Redesigning a Nanobody Interface Against a Translation Elongation Factor-like Protein

The target is the translation elongation factor-like protein of a Candidatus Acetothermia bacterium, possibly one domain of it, and the binder is a nanobody. Every structure here is a computed model, and the direction of each change in binding was likewise predicted by computation, with no measurement to confirm it; whether any of these designs truly binds is unknown. Residues are numbered sequentially along each chain.

Target sequence: MAHSEIEIGRVTDFFQRICVAAVKIHAGQALKVGDRICIRGPHTYIEQTVESLEVEHKAVTEVGGGSEVGLLVTLPQAEEEWPANIPRNGNTVHRIQEE

Starting nanobody sequence: DVQLVESGGGLVQAGGSLRVSCAASGRTSSILVMGWFRQAPGKEREFVAAILAKVDRTYYADSVKGRFTISRDSAKNTVYLQMNSLKPEDTAVYYCAALTQYTRSPDFDESEFNYWGQGTQVTVSS

Here is the predicted structure of the unmutated complex.
């Protein structure tokens, strides 16, 4: 890998029709709009910039540890069949930094 | 505290085209989905089309696929419904709606939409 990762949270749910993952942020970690992230699981690898975060159905620009956040996930429009590469419960979320 | 205002309705001949618009104002950053529903006289309001607010993902009722196109101008917080090959059966009041709550429904049910416009009449003459 050409960059480092820090696990900052874990997926607890995915709302496929609206492309939102619920993510529990680990204690001592934070996530903000503009961060580069990846979502990892046995069948999942999604890398994206954080475009939108919500807490309790309200848009926020940053969220700290212990919170559950709604994260907008970027998925291709052209994939009408459910591709294996979607967020799933238990997938880990990582902040990416370029070295 | 989201307001929706439709415009562009009118009378059109069968086979014709019409575009309706919906301008959103207020707390628009909370909008997850914008969509169109329609209600013909004596019938229940039915889903027509939806577009996600921040991702180019669209959904259509089977009855309008291939004839209607939903789009948005995010800079103006406006969605459009381009209706082509119009039929008398498309005659209805067209309502803009916004969804601000998470949903697991496989279909967009009207009960999931939090905000509604007042509607714009579209009449298709035979």
């Amino acid at each position: 890998m050409a960059h480092s990762e820090i696990e900052i949270g874990r997926v607890t749910d995915f709302f496929q029709r609206i492309c939102v993952a619920a993510v529990k942020i680990h204690a001592g970690q934070a996530l903000k709009v503009g961060d580069r992230i990846c979502i990892r699981g046995p069948h999942t690898y999604i890398e994206q910039t954080v475009e939108s975060l919500e807490v309790e159905h309200k848009a926020v620009t940053e969220v700290g540890g212990g919170s559950e956040v709604g994260l907008l996930v970027t998925l291709p429009q052209a994939e009408e069949e459910w591709p294996a590469n979607i967020p799933r419960n238990g997938n880990t979320v990582h902040r990416i930094q370029e070295e | 505290d989201v307001q929706l205002v439709e415009s562009g309705g009118g009378l059109v001949q069968a086979g014709g085209s019409l575009r309706v618009s919906c301008a959103a104002s207020g707390r628009t950053s909370s909008i997850l989905v914008m969509g169109w529903f329609r209600q013909a006289p004596g019938k229940e309001r039915e889903f027509v089309a939806a577009i996600l607010a921040k991702v180019d993902r669209t959904y259509y009722a089977d009855s309008v696929k291939g004839r209607f196109t939903i789009s948005r101008d995010s800079a103006k917080n406006t969605v459009y419904l381009q209706m082509n090959s119009l039929k008398p059966e498309d005659t209805a009041v067209y309502y803009c709606a916004a969804l601000t709550q998470y949903t697991r429904s496989p279909d967009f049910d009207e009960s999931e939409f939090n905000y509604w416009g007042q509607g714009t009449q579209v009449t298709v003459s035979s």

The starting nanobody is the first template, and each variant is compared with the best design so far. The first variant carries a single substitution, D56Q, in CDR2. By prediction, it appears to be neutral for binding. In the template, D56 only grazes Q77 of the target, and Q56 does the same. The substitution removes a negative charge, but no charged partner on the target was engaged with it, which may be why little changes. The template stays as it was.

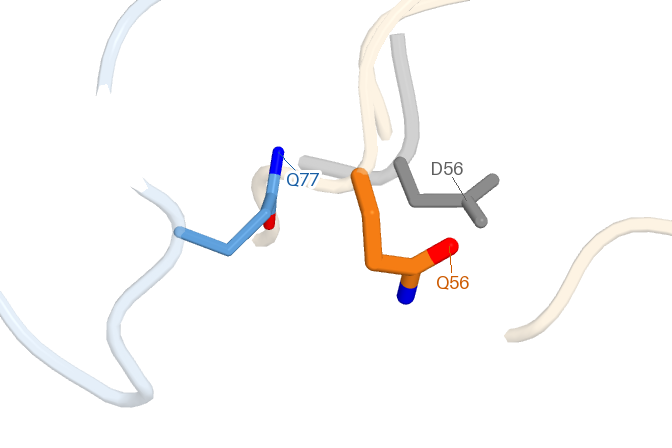
Close-up of D56Q, with the old side chain in gray, the new one in orange and target residue Q77 in blue. Here and below, any dashes link polar atoms that lie close in one sampled model; the text counts only contacts that most of the models share.

The next variant combines D56G in CDR2 with P106L and D107T in CDR3. One would expect it, compared with the template, to bind the target more weakly. D56 has its slight contact with Q77, while P106 and D107 each lie at the margin of target residue R17. None of the three new side chains can be placed with confidence in the model. Losing the negative charge of D107 beside the positive R17 may contribute, but the three substitutions arrive together and the loss cannot be assigned to any one of them. The template is kept.

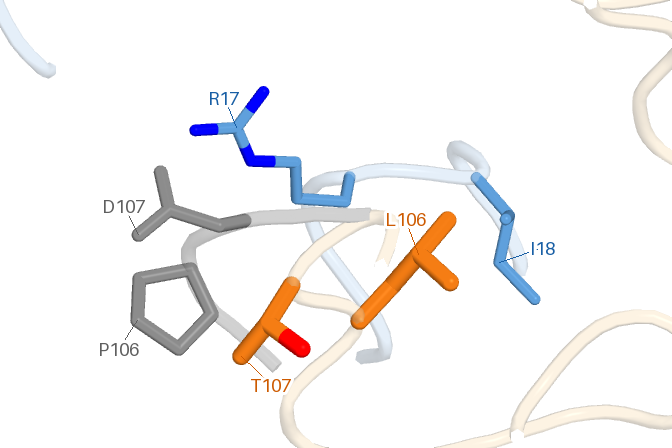
Close-up of P106L and D107T, laid onto the earlier design's pose, with target residues R17 and I18.

R104H changes one residue of CDR3. Predicted affinity following this substitution turns out higher. R104 forms a salt bridge with D13 of the target and packs on F15. H104 gives up the long charged side chain for a smaller aromatic ring, yet it still hydrogen-bonds to D13 and packs on both D13 and F15. Elsewhere, binder residue K54 gains a salt bridge with target residue E54. A compact ring that is both polar and aromatic plausibly suits an acidic residue next to a phenylalanine. H104 is carried forward in the new template.

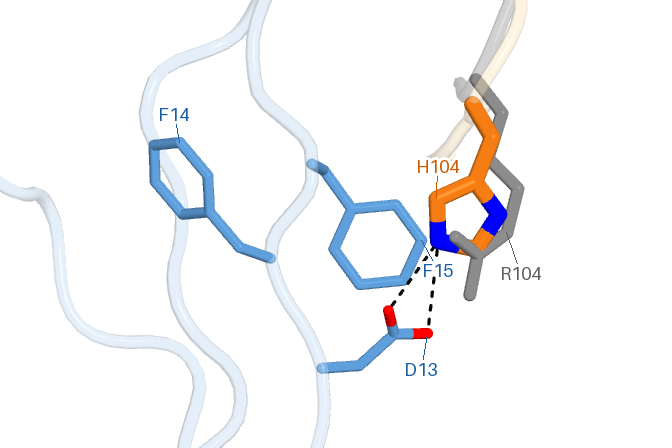
Close-up of R104H, with target residues D13, F14 and F15.

Two substitutions come next, R57K in CDR2 and F108T in CDR3. With both present, the binder's hold on the target is predicted to loosen greatly. In the template, R57 packs on C19 of the target and F108 packs on R17. Neither K57 nor T108 has a reliable position in the model. Lysine keeps the positive charge of arginine, so charge alone may not be enough at position 57, while threonine is much smaller than phenylalanine and has no ring to lay against R17. The pair does not reveal which change costs more. The template is unchanged.

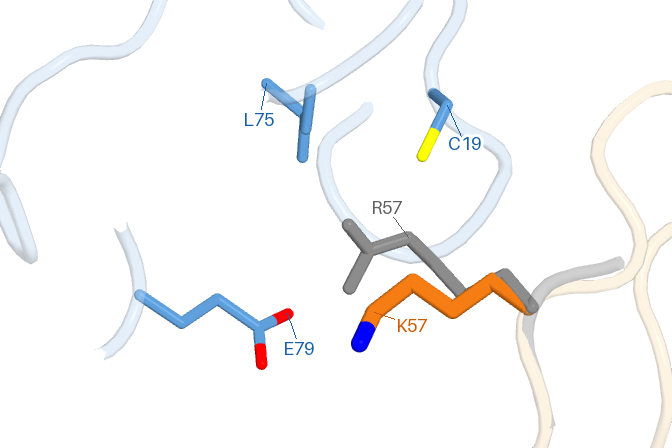
Close-up of R57K, laid onto the earlier design's pose, with target residues C19, L75 and E79.

The next variant joins L52A and D56G in CDR2 to P106L in CDR3. Set against the template, it is predicted to be a stronger binder of the target. L52 packs on I18 and C19 of the target; the smaller A52 keeps only I18, but the neighboring V55 now packs on C19. Position 56 has no steady contact before or after. L106 packs on Q16, where P106 had only brushed R17. The binder's L32 also gains packing on H57, while Y102 loses its packing on V20 and its hydrogen bond to E54. The gains may outweigh the losses, though no single substitution can take the credit. D56G and P106L also appeared in the weaker second variant, so their effect seems to depend on what accompanies them. All three substitutions join H104 in the new template.

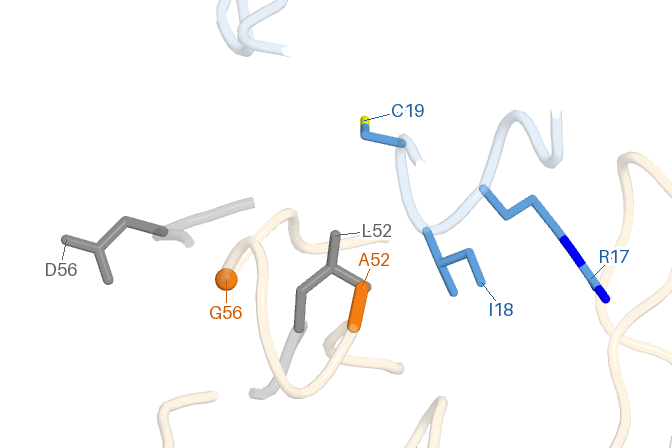
Close-up of L52A and D56G, with target residues R17, I18 and C19.

T103S is a small, single substitution in CDR3. By prediction, it appears to boost binding. T103 touches F15 and R17 of the target only lightly, and S103 does exactly the same. Serine keeps the hydroxyl group and drops one methyl group, but the contacts do not explain why that should help. S103 is carried forward.

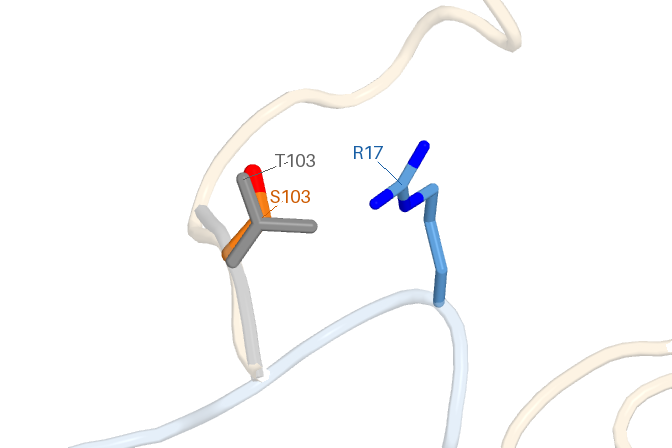
Close-up of T103S, with target residue R17.

The next variant carries S30L in CDR1 with R57T and T58S in CDR2. One would expect it to bind the target more weakly than the template. L30 does gain something, packing on H57 of the target where S30 had made only slight contact. The cost falls in CDR2. R57 had hydrogen-bonded to the backbone of P76 and packed on Q77 and W82, whereas T57 just reaches C19. The backbone hydrogen bond from T58 to Q77 is also absent once serine is there. The short threonine probably cannot replace the reach of arginine, although the three changes are not separated. The template stands.

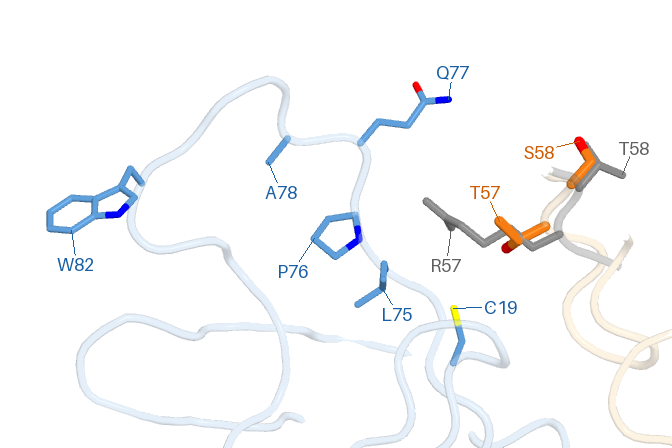
Close-up of R57T and T58S, with target residues C19, L75, P76, Q77, A78 and W82.

V55A in CDR2 is paired with H104S in CDR3. Predicted affinity following the two turns out essentially unchanged. V55 packs on C19 and L72 of the target, and A55 keeps only C19. H104 hydrogen-bonds to D13 and packs on D13 and F15; S104 retains the hydrogen bond but not the packing. Y102 of the binder regains a hydrogen bond to E54, which may offset part of that loss. Because the substitutions come together, a gain from one could be hiding a cost from the other. The template keeps V55 and H104.

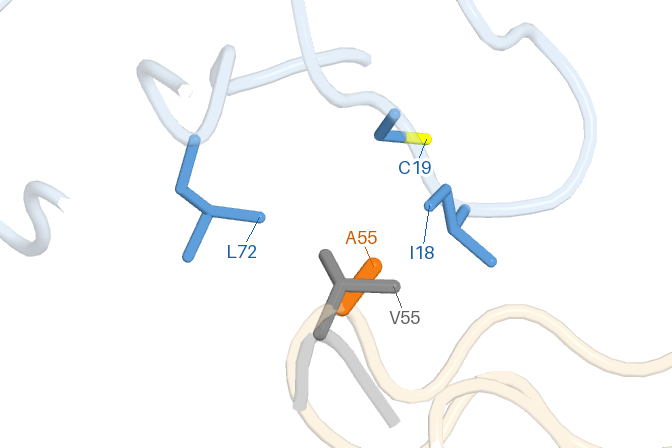
Close-up of V55A, with target residues I18, C19 and L72.

Three CDR3 substitutions follow: S103A, H104M and E112F. With these present, the binder's hold on the target is predicted to loosen greatly. S103 makes light contact with F15 and R17, H104 holds D13 and F15, and E112 forms a salt bridge with R17. The model gives no dependable placement for any of the replacements. Methionine cannot offer D13 the polar contact that histidine does, and phenylalanine has no charge to pair with R17, so lost polarity is a likely contributor. How the damage divides among the three is unknown, and the template remains.

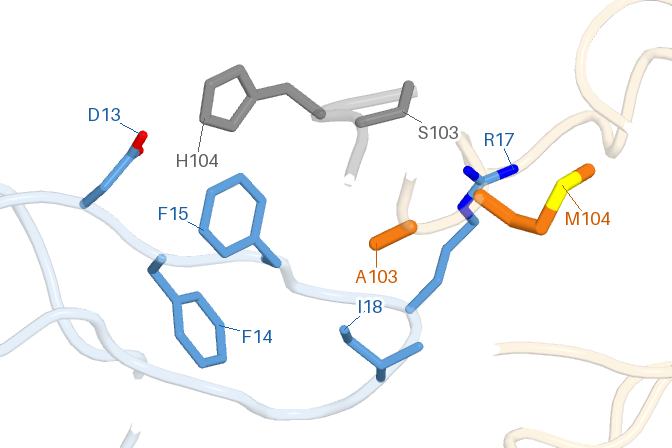
Close-up of H104M and S103A, laid onto the earlier design's pose, with target residues D13, F14, F15, R17 and I18.

Y59N is a single substitution in CDR2. The variant, set against the template, is predicted to be a far weaker binder of the target. Y59 hydrogen-bonds to the backbone of R17 and packs on R17 and W82 of the target. N59 has no steady contact with the target at all. Asparagine is polar but small and without a ring, so it probably cannot supply the broad packing that tyrosine gives. Here the loss belongs to one position. Y59 is retained.

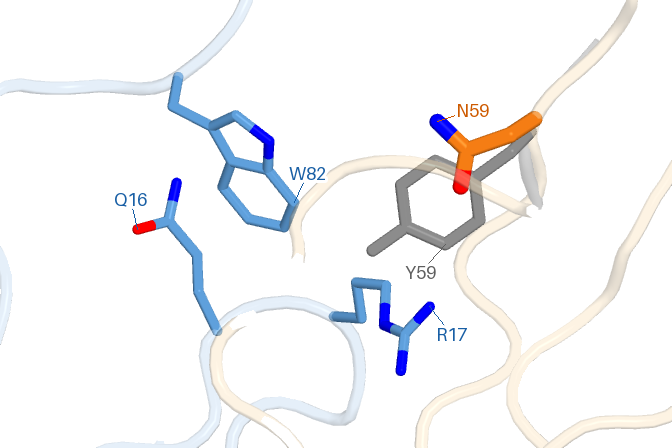
Close-up of Y59N, with target residues Q16, R17 and W82.

E112Y, in CDR3, is also tested alone. By prediction, it appears to compromise binding. E112 forms a salt bridge with R17 of the target, and Y112 makes no steady contact. The backbone hydrogen bonds from S105 and D107 to R17 disappear too, while Y102 gains a hydrogen bond to E54 and the backbone of L106 gains one to R17. Those gains do not seem to compensate. The likeliest reason is charge: tyrosine is neutral and cannot pair with arginine as glutamate does. E112 stays in the template.

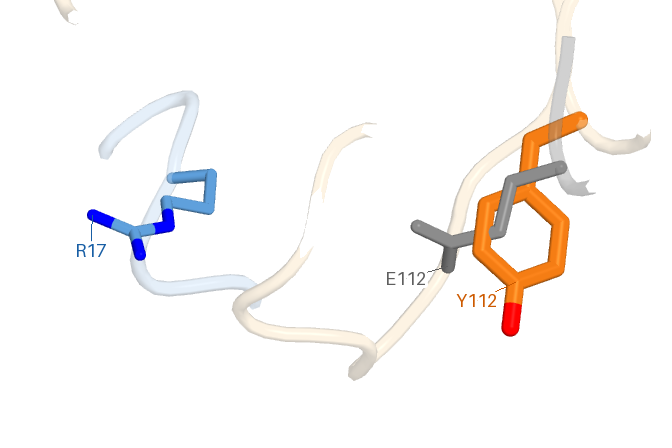
Close-up of E112Y, with target residue R17.

K54R and R57P both fall in CDR2. One would expect this variant, compared with the template, to bind the target more weakly. R54 keeps the salt bridge with target residue E54 and adds a hydrogen bond to S52, but it no longer packs on L72. P57 packs on I18 and C19, giving up the hydrogen bond to the backbone of P76 and the packing on Q77 and W82 that R57 provided. V55 also loses its packing on C19. Since position 54 keeps its charge pairing, the loss of arginine at 57 may matter more, but the pair leaves this open. The template is unaltered.

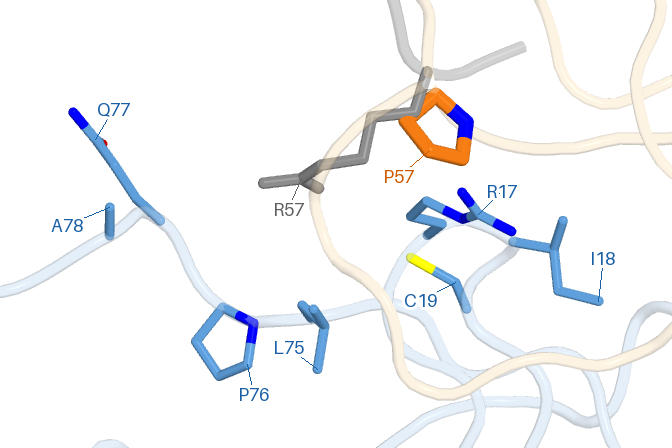
Close-up of R57P, with target residues R17, I18, C19, L75, P76, Q77 and A78.

The next variant combines R57A in CDR2 with Y102F and F108G in CDR3. Predicted affinity following these substitutions turns out much lower. R57 makes its contacts with P76, Q77 and W82, Y102 packs on F15, I18 and H57, and F108 packs on R17. None of the new residues is confidently placed. Alanine and glycine remove most or all of the side chain, which probably costs much of this contact. Y102F is milder, keeping the ring and dropping only the hydroxyl group, but its own effect cannot be read here. The template is retained.

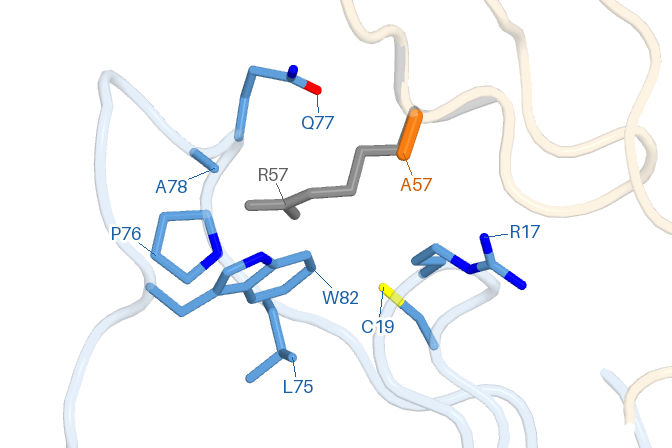
Close-up of R57A, laid onto the earlier design's pose, with target residues R17, C19, L75, P76, Q77, A78 and W82.

L99G changes one residue of CDR3. With it in place, the binder's hold on the target is predicted to loosen. L99 makes only a slight contact with R17 of the target, and G99 makes none that lasts. So small a contact hardly accounts for the loss by itself; glycine is also the most flexible residue, and may leave the loop less well ordered. L99 remains in the template.

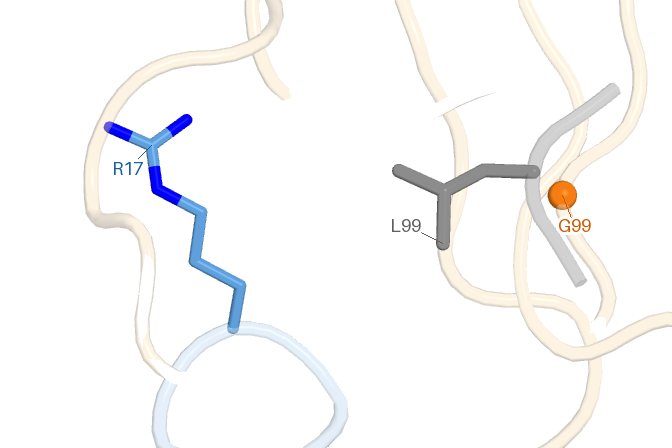
Close-up of L99G, with target residue R17.

Y59F in CDR2 is combined with T100I and F108P in CDR3. Set against the template, this variant is predicted to be a far weaker binder of the target. Y59 hydrogen-bonds to the backbone of R17 and packs on R17 and W82, T100 lightly touches H57, and F108 packs on R17. All three replacements lack a trustworthy position. F59 keeps the ring but has no hydroxyl group with which to hydrogen-bond, and P108 has no aromatic ring, so either could contribute. The template does not change.

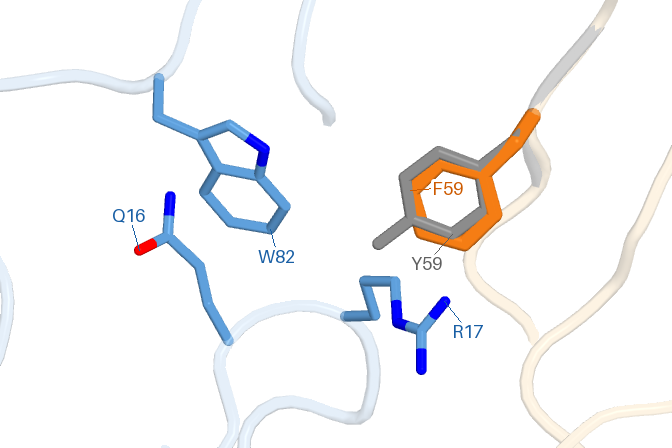
Close-up of Y59F, laid onto the earlier design's pose, with target residues Q16, R17 and W82.

V55A returns, this time with D107T in CDR3. By prediction, the pair appears to boost binding. A55 packs on C19 of the target but not on L72, as before. D107 makes a backbone hydrogen bond to R17, and T107 makes the same one, which is reasonable because that bond does not depend on the side chain. The contacts show a small loss and no gain, so they do not explain the improvement, and neither substitution can be credited alone. Both are carried forward.

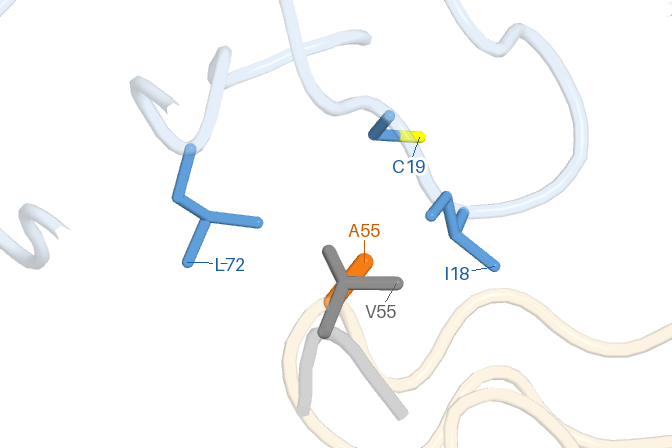
Close-up of V55A, with target residues I18, C19 and L72.

This last variant is the best design overall, and its binding is predicted to be far stronger than that of the starting nanobody. It carries L52A, V55A, D56G, T103S, R104H, P106L and D107T.

Final nanobody sequence: DVQLVESGGGLVQAGGSLRVSCAASGRTSSILVMGWFRQAPGKEREFVAAIAAKAGRTYYADSVKGRFTISRDSAKNTVYLQMNSLKPEDTAVYYCAALTQYSHSLTFDESEFNYWGQGTQVTVSS

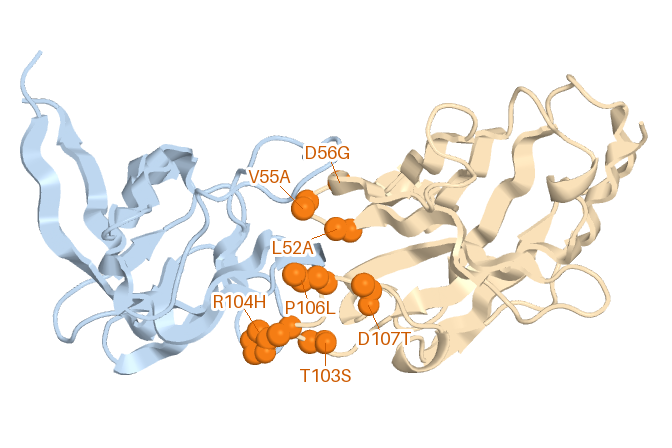
The whole final complex, with the target in pale blue, the binder in pale orange and the side chains that differ from the start as orange spheres.

Taken together, the predictions favor a binder that surrounds R17 of the target with complementary chemistry. Position 59 wants a tyrosine, whose ring packs on R17 and W82 and whose side chain hydrogen-bonds to the backbone of R17; asparagine alone is costly there. Position 112 wants a negative charge to pair with R17, and tyrosine alone weakens the predicted binding. Position 108 appears to want a large aromatic side chain, since threonine, glycine and proline all occur in much weaker variants, though always with other changes. Position 57 appears to want arginine, which reaches P76, Q77 and W82; lysine, threonine, proline and alanine all accompany losses, again never alone.

At position 104, histidine is favored over arginine beside D13 and F15. Serine may be tolerated, while methionine appears only in a much weaker combination. Position 54 suits a positive charge facing E54, and Y102 offers an aromatic surface to F15, I18 and H57, but neither position was tested alone. Small residues are compatible with good predicted binding at 52 and 55, and leucine at 106 can pack on Q16, though these substitutions too were judged only in company. Serine at 103 is favored on its own, for reasons the contacts leave unclear. What to avoid, then, is trimming the large side chains at 57, 59 and 108, removing the negative charge at 112, or placing glycine at 99.